The target is the addiction module toxin RelE from Actinomycetota.

Target sequence: MAWDVVFYRAVEGTIPAADFLDSCPTKVEAEMLATLEAVAEAPQPKFSGGGKWEAMHGDMNGYYEVRAQGPKREQFRLFCILENADRTELDRRGLPGPAIAVITGMRKPSRTKFSAGDYKRARRLGDDYKSKVPRSIAI

Starting minibinder: NVEIRNKIEREEDKRFLEELKEELREKYGSLEGIAYIKFVPMDDDIVYFRVLFKNGRLKIARRKRKKR

Backbone model:
């Protein structure tokens, strides 16, 4: 059973995850797409021993992240929410089926940390996504 | 008339794109529901296409080049 991958569309009409991927080095984007494809084709999205797909914790509980490394060991992340509900609820949400909703992405230089504010901005987008019925997932 | 993002220079990759368009046309009846297709080469062997539908769905198509 495969999952769909959907991009969140923000209130102003932008698609944060697509904009982020467009800003990535091509090889990093390709690696992130490879990870999303692999997770979407698994029966349940799951961990990677190499750390390419991981459940987040703490304040980011309920999010999953795609992880990639680029030139100069720069770190790249996509933040995702898993939509898995019965068909009636998925229909209400306007989703084609179980889905990986890709909310936004962030990147940071090697040996730095994302700030609490960076995570809070990502969560605001995820909260907006979750607040919409049907979900905001169009261009 | 689907927007294609990123330049495709190799003939093999152009063929992959045309095959993908035919697959999408066959599966969905037309290409009208597609916002754009982005070419995302990974390395010498593997390329990806990122297909964004107007309803926000993302499809990832992987193609493997032949060794030369």
């Amino acid at each position: 059973m495969a999952w769909d991958v959907v991009f969140y569309r923000a209130v102003e009409g932008t698609i944060p995850a697509a904009d982020f991927l467009d800003s990535c080095p091509t090889k990093v984007e390709a690696e992130m797409l490879a990870t999303l494809e692999a997770v979407a084709e698994a029966p349940q999205p799951k961990f990677s021993g190499g750390g390419k797909w991981e459940a987040m914790h703490g304040d980011m509980n309920g999010y999953y992240e795609v992880r990639a490394q680029g030139p100069k060991r720069e770190q790249f992340r996509l933040f995702c929410i898993l939509e898995n509900a019965d068909r009636t609820e998925l229909d209400r949400r306007g989703l084609p089926g179980p889905a990986i909703a890709v909310i936004t992405g962030m990147r940071k230089p090697s040996r730095t940390k994302f700030s609490a504010g960076d995570y809070k901005r990502a969560r605001r987008l995820g909260d907006d996504y979750k607040s919409k019925v049907p979900r905001s997932i169009a261009i | 008339n689907v927007e294609i993002r990123n330049k495709i220079e190799r003939e093999e990759d152009k063929r992959f794109l045309e095959e993908l368009k035919e697959e999408l046309r066959e599966k969905y009846g037309s290409l009208e529901g597609i916002a754009y297709i982005k070419f995302v080469p990974m390395d010498d062997d593997i390329v990806y296409f990122r297909v964004l539908f107007k309803n926000g769905r993302l499809k990832i198509a992987r193609r493997k080049r032949k060794k030369r």

Every structure and binding effect described here is computed, and none has been measured.

The first variant is Y48Q. Tyr48, on the binder's second strand, rests against the target's helical Ala30 and Ala34. According to the prediction, this variant binds far worse than the starting design. It has no reliable bound position, perhaps because polar glutamine is a poor cover for two alanine methyl groups.

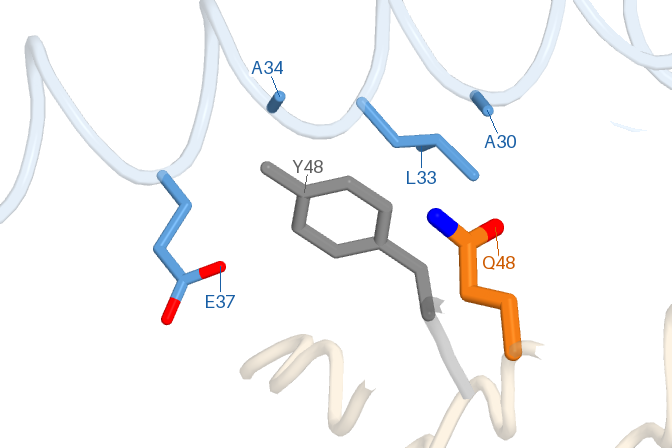
Y48Q near target Ala30 and Ala34, with the old side chain in gray, the new one in orange and target residues in blue. Throughout, dashed lines are the polar contacts of just the one model drawn; a bond that most other predictions lack is treated as absent in the text.

L52E changes a second-strand leucine that only grazes target Phe7 and Ile15. When it comes to this mutation, predicted binding gets much worse, and the binder cannot be placed with confidence. Such light contacts hardly explain the loss, though a charge here may disturb the binder's own packing.

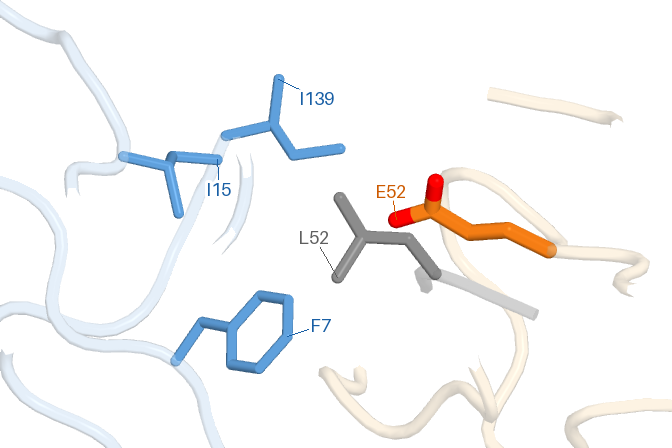
L52E, overlaid on the starting pose, near target Phe7, Ile15 and Ile139.

V40E+R50N+G56F+R57W spans three binder strands. Val40 sits against target Glu29, Ala30 and Leu33, while Arg50 forms salt bridges with target Asp22 and Glu29 and also meets Leu33. Gly56 makes backbone hydrogen bonds to target Phe7 and Ile137, and Arg57 pairs with target Asp4 and leans on Pro96. The computed binding call is a large loss, with no dependable complex. Adding an acid and removing a positive charge near target Glu29 is a plausible cause, but no single mutation can be blamed.

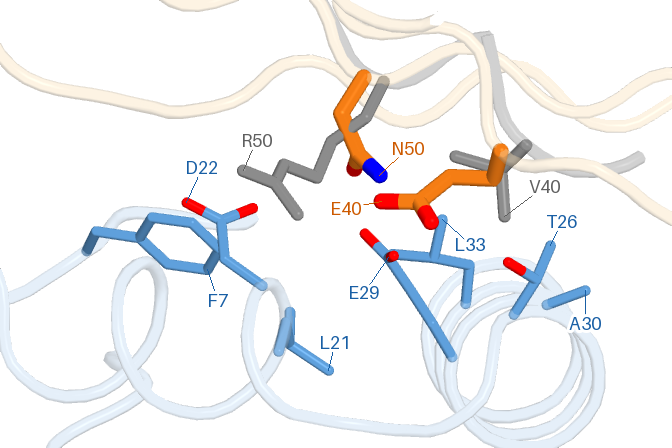
R50N and V40E, overlaid on the starting pose, near target Asp22, Glu29, Ala30 and Leu33.

R50F alone replaces the binder arginine that reaches target Asp22, Glu29 and Leu33. The predicted verdict is much worse binding than the start, and the bound arrangement is uncertain. A phenyl ring could suit the leucine but cannot pair with the acids, which suggests that the salt bridges matter.

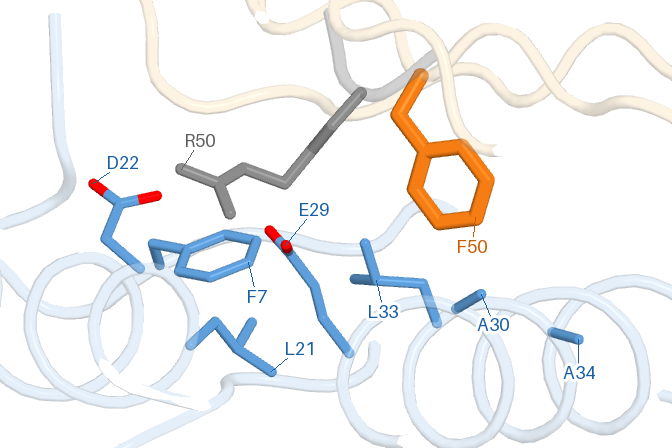
R50F with target Phe7, Asp22, Glu29 and Leu33.

K54T alters a binder loop lysine whose backbone hydrogen-bonds to that of Ile139, the target's last residue. With K54T installed, the design is expected to bind better than the start. Thr54 lies against Ile139 in place of the hydrogen bond, so its short, branched side chain may fit this chain end well. The variant becomes the best design so far.

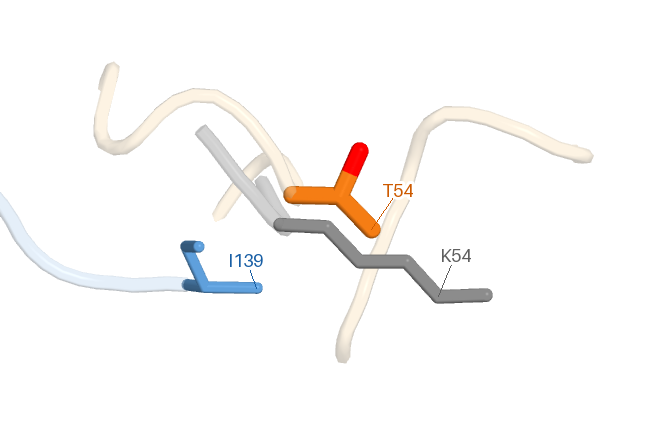
K54T beside target Ile139.

Y48I+T54K+R57I+R62I is built on that design and restores the loop lysine. Beforehand, binder Tyr48 covers target Ala30 and Ala34, Thr54 meets target Ile139, Arg57 engages target Asp4 and Pro96, and third-strand Arg62 just brushes target Glu37. The modelled verdict is a large gain.

Ile48 keeps both alanines and adds target Leu33, while Ile62 settles against target Ala34 and Glu37. Ile57 stays on target Pro96, binder Lys59 takes over the salt bridge to target Asp4, and Lys54 only skims target Ile139. Elsewhere, binder Met42 picks up packing on target Glu31, and binder Lys38 loses its packing on target Glu29 but keeps the salt bridge. Better nonpolar coverage of the target helix is a likely reason, although the mutations are not tested separately. All four are carried forward.

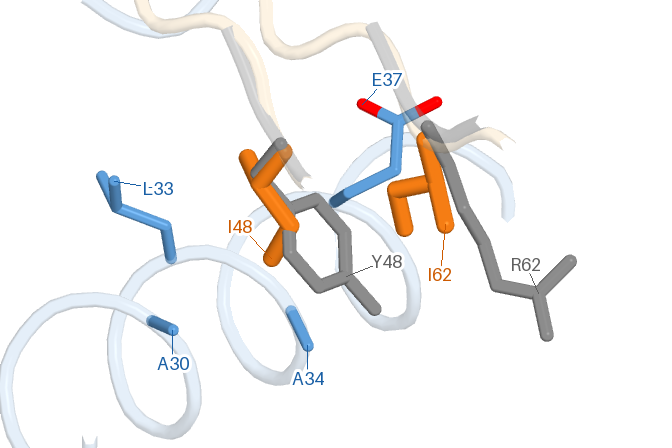
Y48I and R62I with target Ala30, Leu33, Ala34 and Glu37.

M42F swaps the binder's first-strand methionine, which lies on target Ala30 and Glu31. According to the prediction, the variant binds far worse than the best design so far. Phe42 keeps both partners and adds target Lys27, so the contacts do not explain the drop. A rigid ring may follow the helix surface less comfortably than flexible methionine.

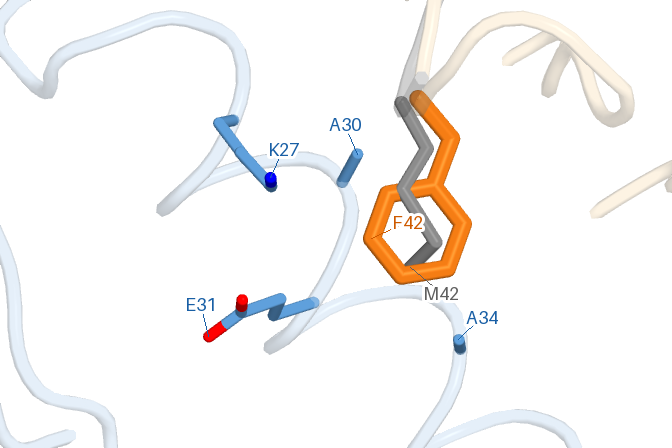
M42F with target Lys27, Ala30, Glu31 and Ala34.

K38T+D43N+I57P+I60T affects the binder's first and third strands. Lys38 pairs with target Asp22 and Glu29, Asp43 has no lasting target contact, Ile57 rests on target Pro96, and Ile60 fits against target Leu33, Leu36 and Glu37. For this combination, predicted binding gets much worse, and no clear binding mode emerges. Lost salt bridges, a proline in a strand and a smaller, more polar residue at position 60 could each contribute.

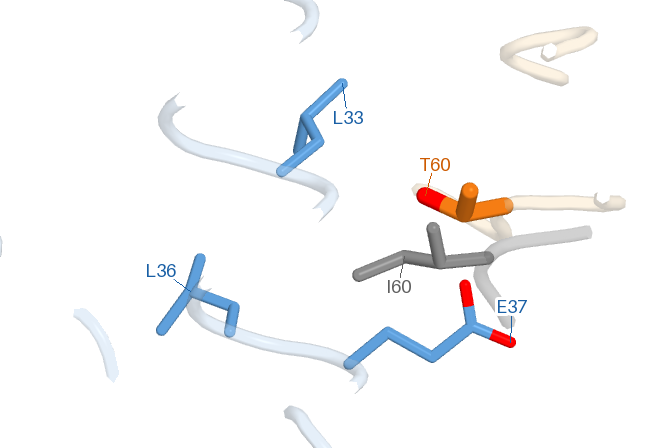
I60T with target Leu33, Leu36 and Glu37.

I60H changes only the binder isoleucine facing target Leu33, Leu36 and Glu37. The computed call is a heavy loss, and the binder's placement is unresolved. Histidine is flat and polar, and probably a poor substitute for an aliphatic side chain beside two leucines.

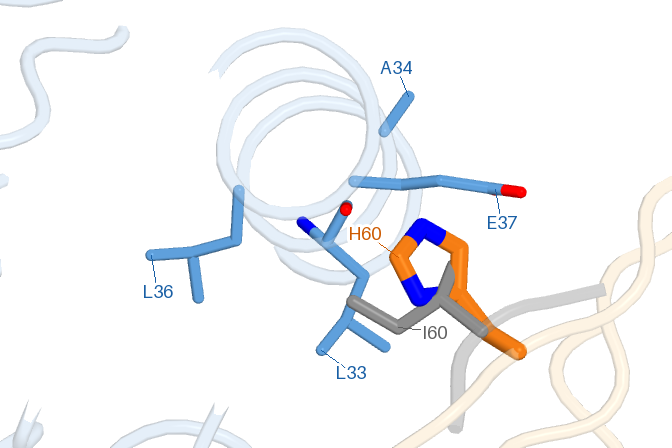
I60H with target Leu33, Ala34, Leu36 and Glu37.

K38I+R50K+F53V+L58F replaces both binder residues that pair with target Asp22 and Glu29. It also changes Phe53, which lightly touches target Ile139, and third-strand Leu58, which hydrogen-bonds backbone to backbone with target Val5 and nestles against Val5 and Phe7. The predicted verdict is sharply worsened binding, without a trustworthy complex. Weaker charge pairing or crowding at the target strand may be responsible, but the effects cannot be separated.

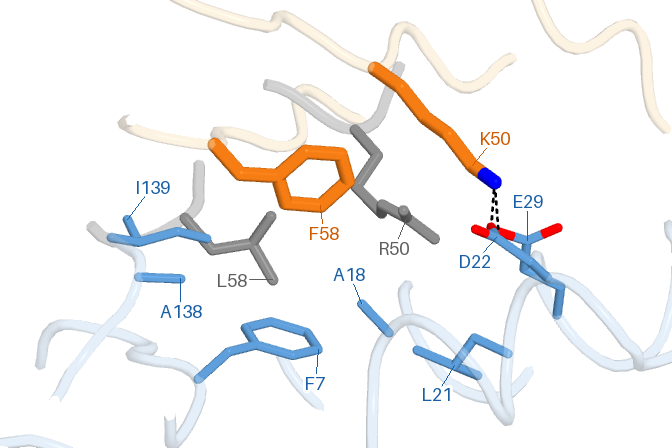
R50K and L58F with target Phe7, Leu21, Asp22 and Glu29.

V40M lengthens the binder's first-strand valine, which contacts target Glu29, Ala30 and Leu33. With V40M installed, the design is expected to be a far inferior binder. It finds no convincing position on the target. The space against the helix may be too shallow for methionine, which also lacks valine's strong preference for strands.

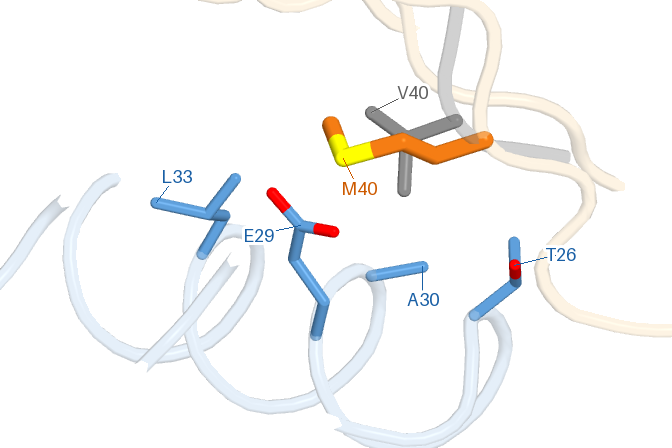
V40M with target Thr26, Glu29, Ala30 and Leu33.

L58W enlarges the binder leucine that pairs with the target strand and rests on its Val5 and Phe7. The modelled verdict is a large loss, leaving no reliable contacts to inspect. The bulky indole may keep the two backbones from approaching closely enough to hydrogen-bond.

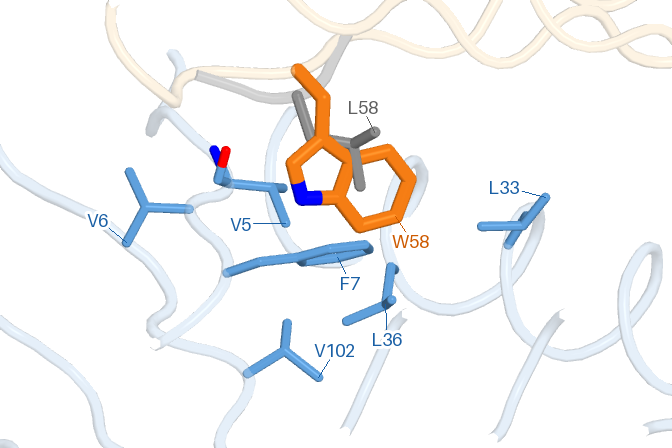
L58W with target Val5, Phe7, Leu33 and Leu36.

L52F returns to binder Leu52, which now makes only glancing contact with target Ala138. According to the prediction, this variant binds far worse than the best design so far, and its docking is uncertain. Target contacts again offer little explanation. Since both glutamate and phenylalanine fare badly, the binder's fold may need leucine's shape as well as its hydrophobicity.

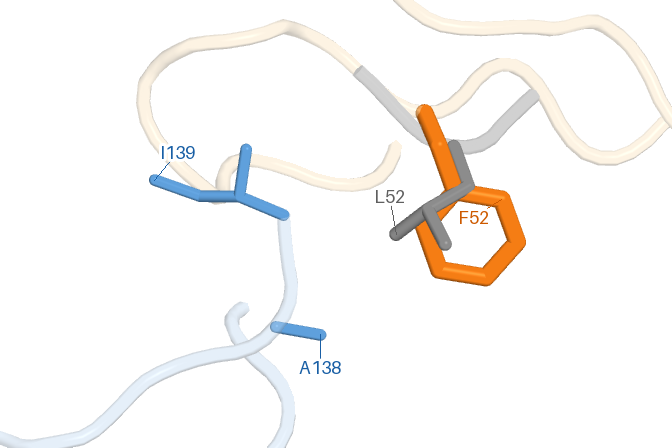
L52F with target Ala138 and Ile139.

F53L trims the neighbouring binder phenylalanine, which scarcely reaches target Ile139. When it comes to F53L, predicted binding gets better. Leu53 has no persistent contact with the target, so the gain may be indirect, perhaps through packing within the binder. The mutation joins the best design so far.

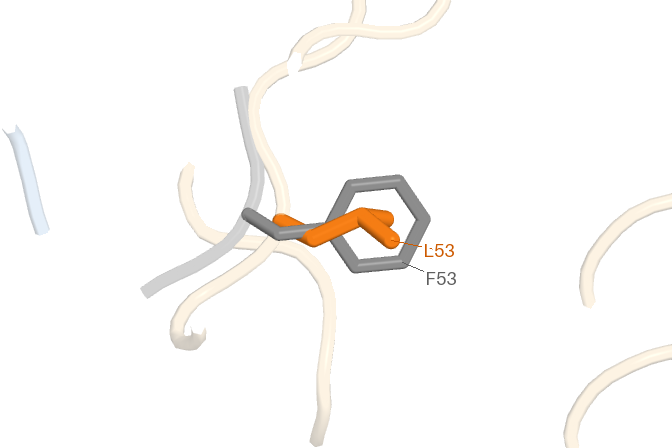
F53L, with no target residue close enough to be drawn.

P41N replaces the binder's first-strand proline, which sits on target Thr26. The computed binding call is a large loss. Asn41 hardly meets that threonine, binder Val40 loses target Leu33, and binder Arg50 loses a contact with target Phe7, although binder Gly56 gains a backbone hydrogen bond to target Ala138. Proline's rigidity probably helps hold nearby side chains against the target.

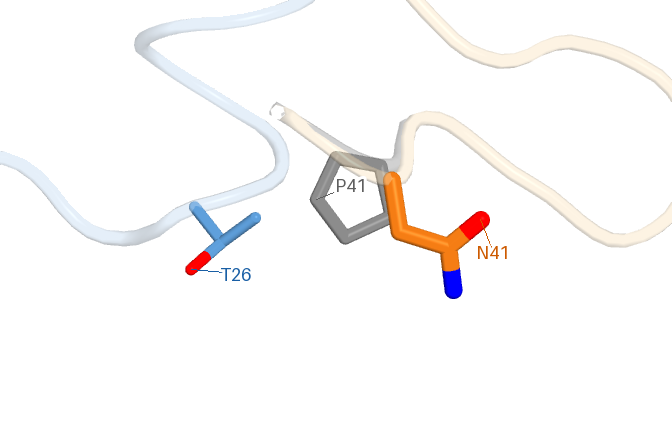
P41N beside target Thr26.

N55D puts a charge on a binder loop residue that brushes target Ile137 and Ile139. The predicted verdict is roughly steady binding. Asp55 lightly touches the same residues and target Ala138, to which binder Gly56 gains a backbone hydrogen bond. The side chain seems too peripheral for this swap to matter, and the mutation is not kept.

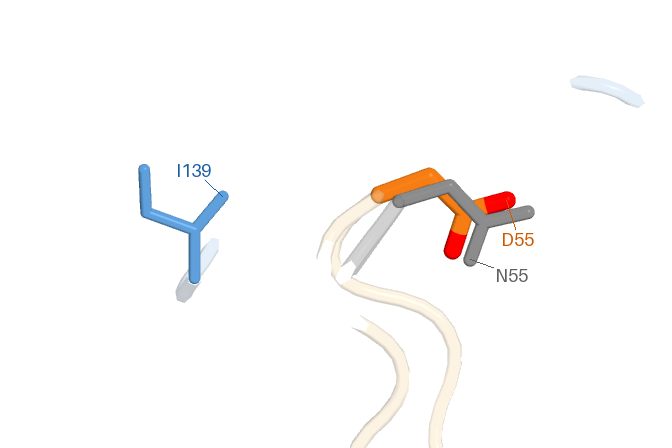
N55D beside target Ile139.

The best design overall is the starting minibinder with Y48I+F53L+R57I+R62I. It is predicted to bind far better than the start, and its interface is modelled with confidence.

Final sequence: NVEIRNKIEREEDKRFLEELKEELREKYGSLEGIAYIKFVPMDDDIVIFRVLLKNGILKIAIRKRKKR

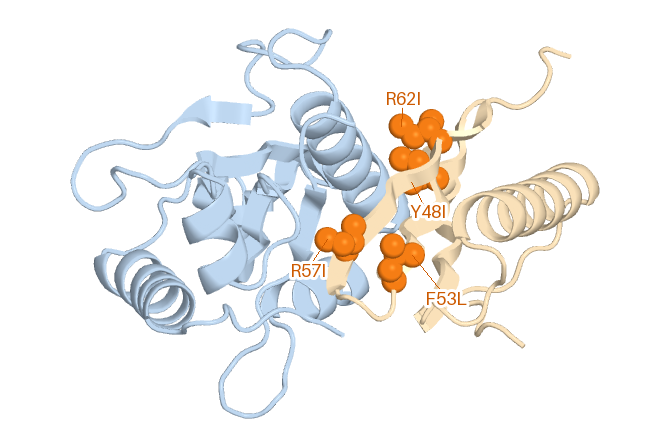
The final complex, with the target in pale blue, the binder in pale orange and the side chains that differ from the start as orange spheres.

For this target, the predictions favor a binder sheet that lays mostly aliphatic side chains along the target helix from Thr26 to Glu37. On the binder, that means compact Val40, rigid Pro41, flexible Met42 and isoleucines at 48, 60 and 62. They also favor positive Lys38 and Arg50 opposite target Asp22 and Glu29. Binder Leu58 pairs with the target strand at Val5, flanked by Ile57 on target Pro96 and Lys59 on target Asp4. The isoleucines at 48, 57 and 62 are supported only as a group, and Lys38 is never changed alone. Leucine is preferred at binder positions 52 and 53 despite little or no target contact.

The predictions argue against polar replacements at binder positions 41, 48 and 60, an acid at 52 and loss of the charge at 50. They also argue against extra bulk at 40, 42, 52 and 58, even when the larger side chain is hydrophobic.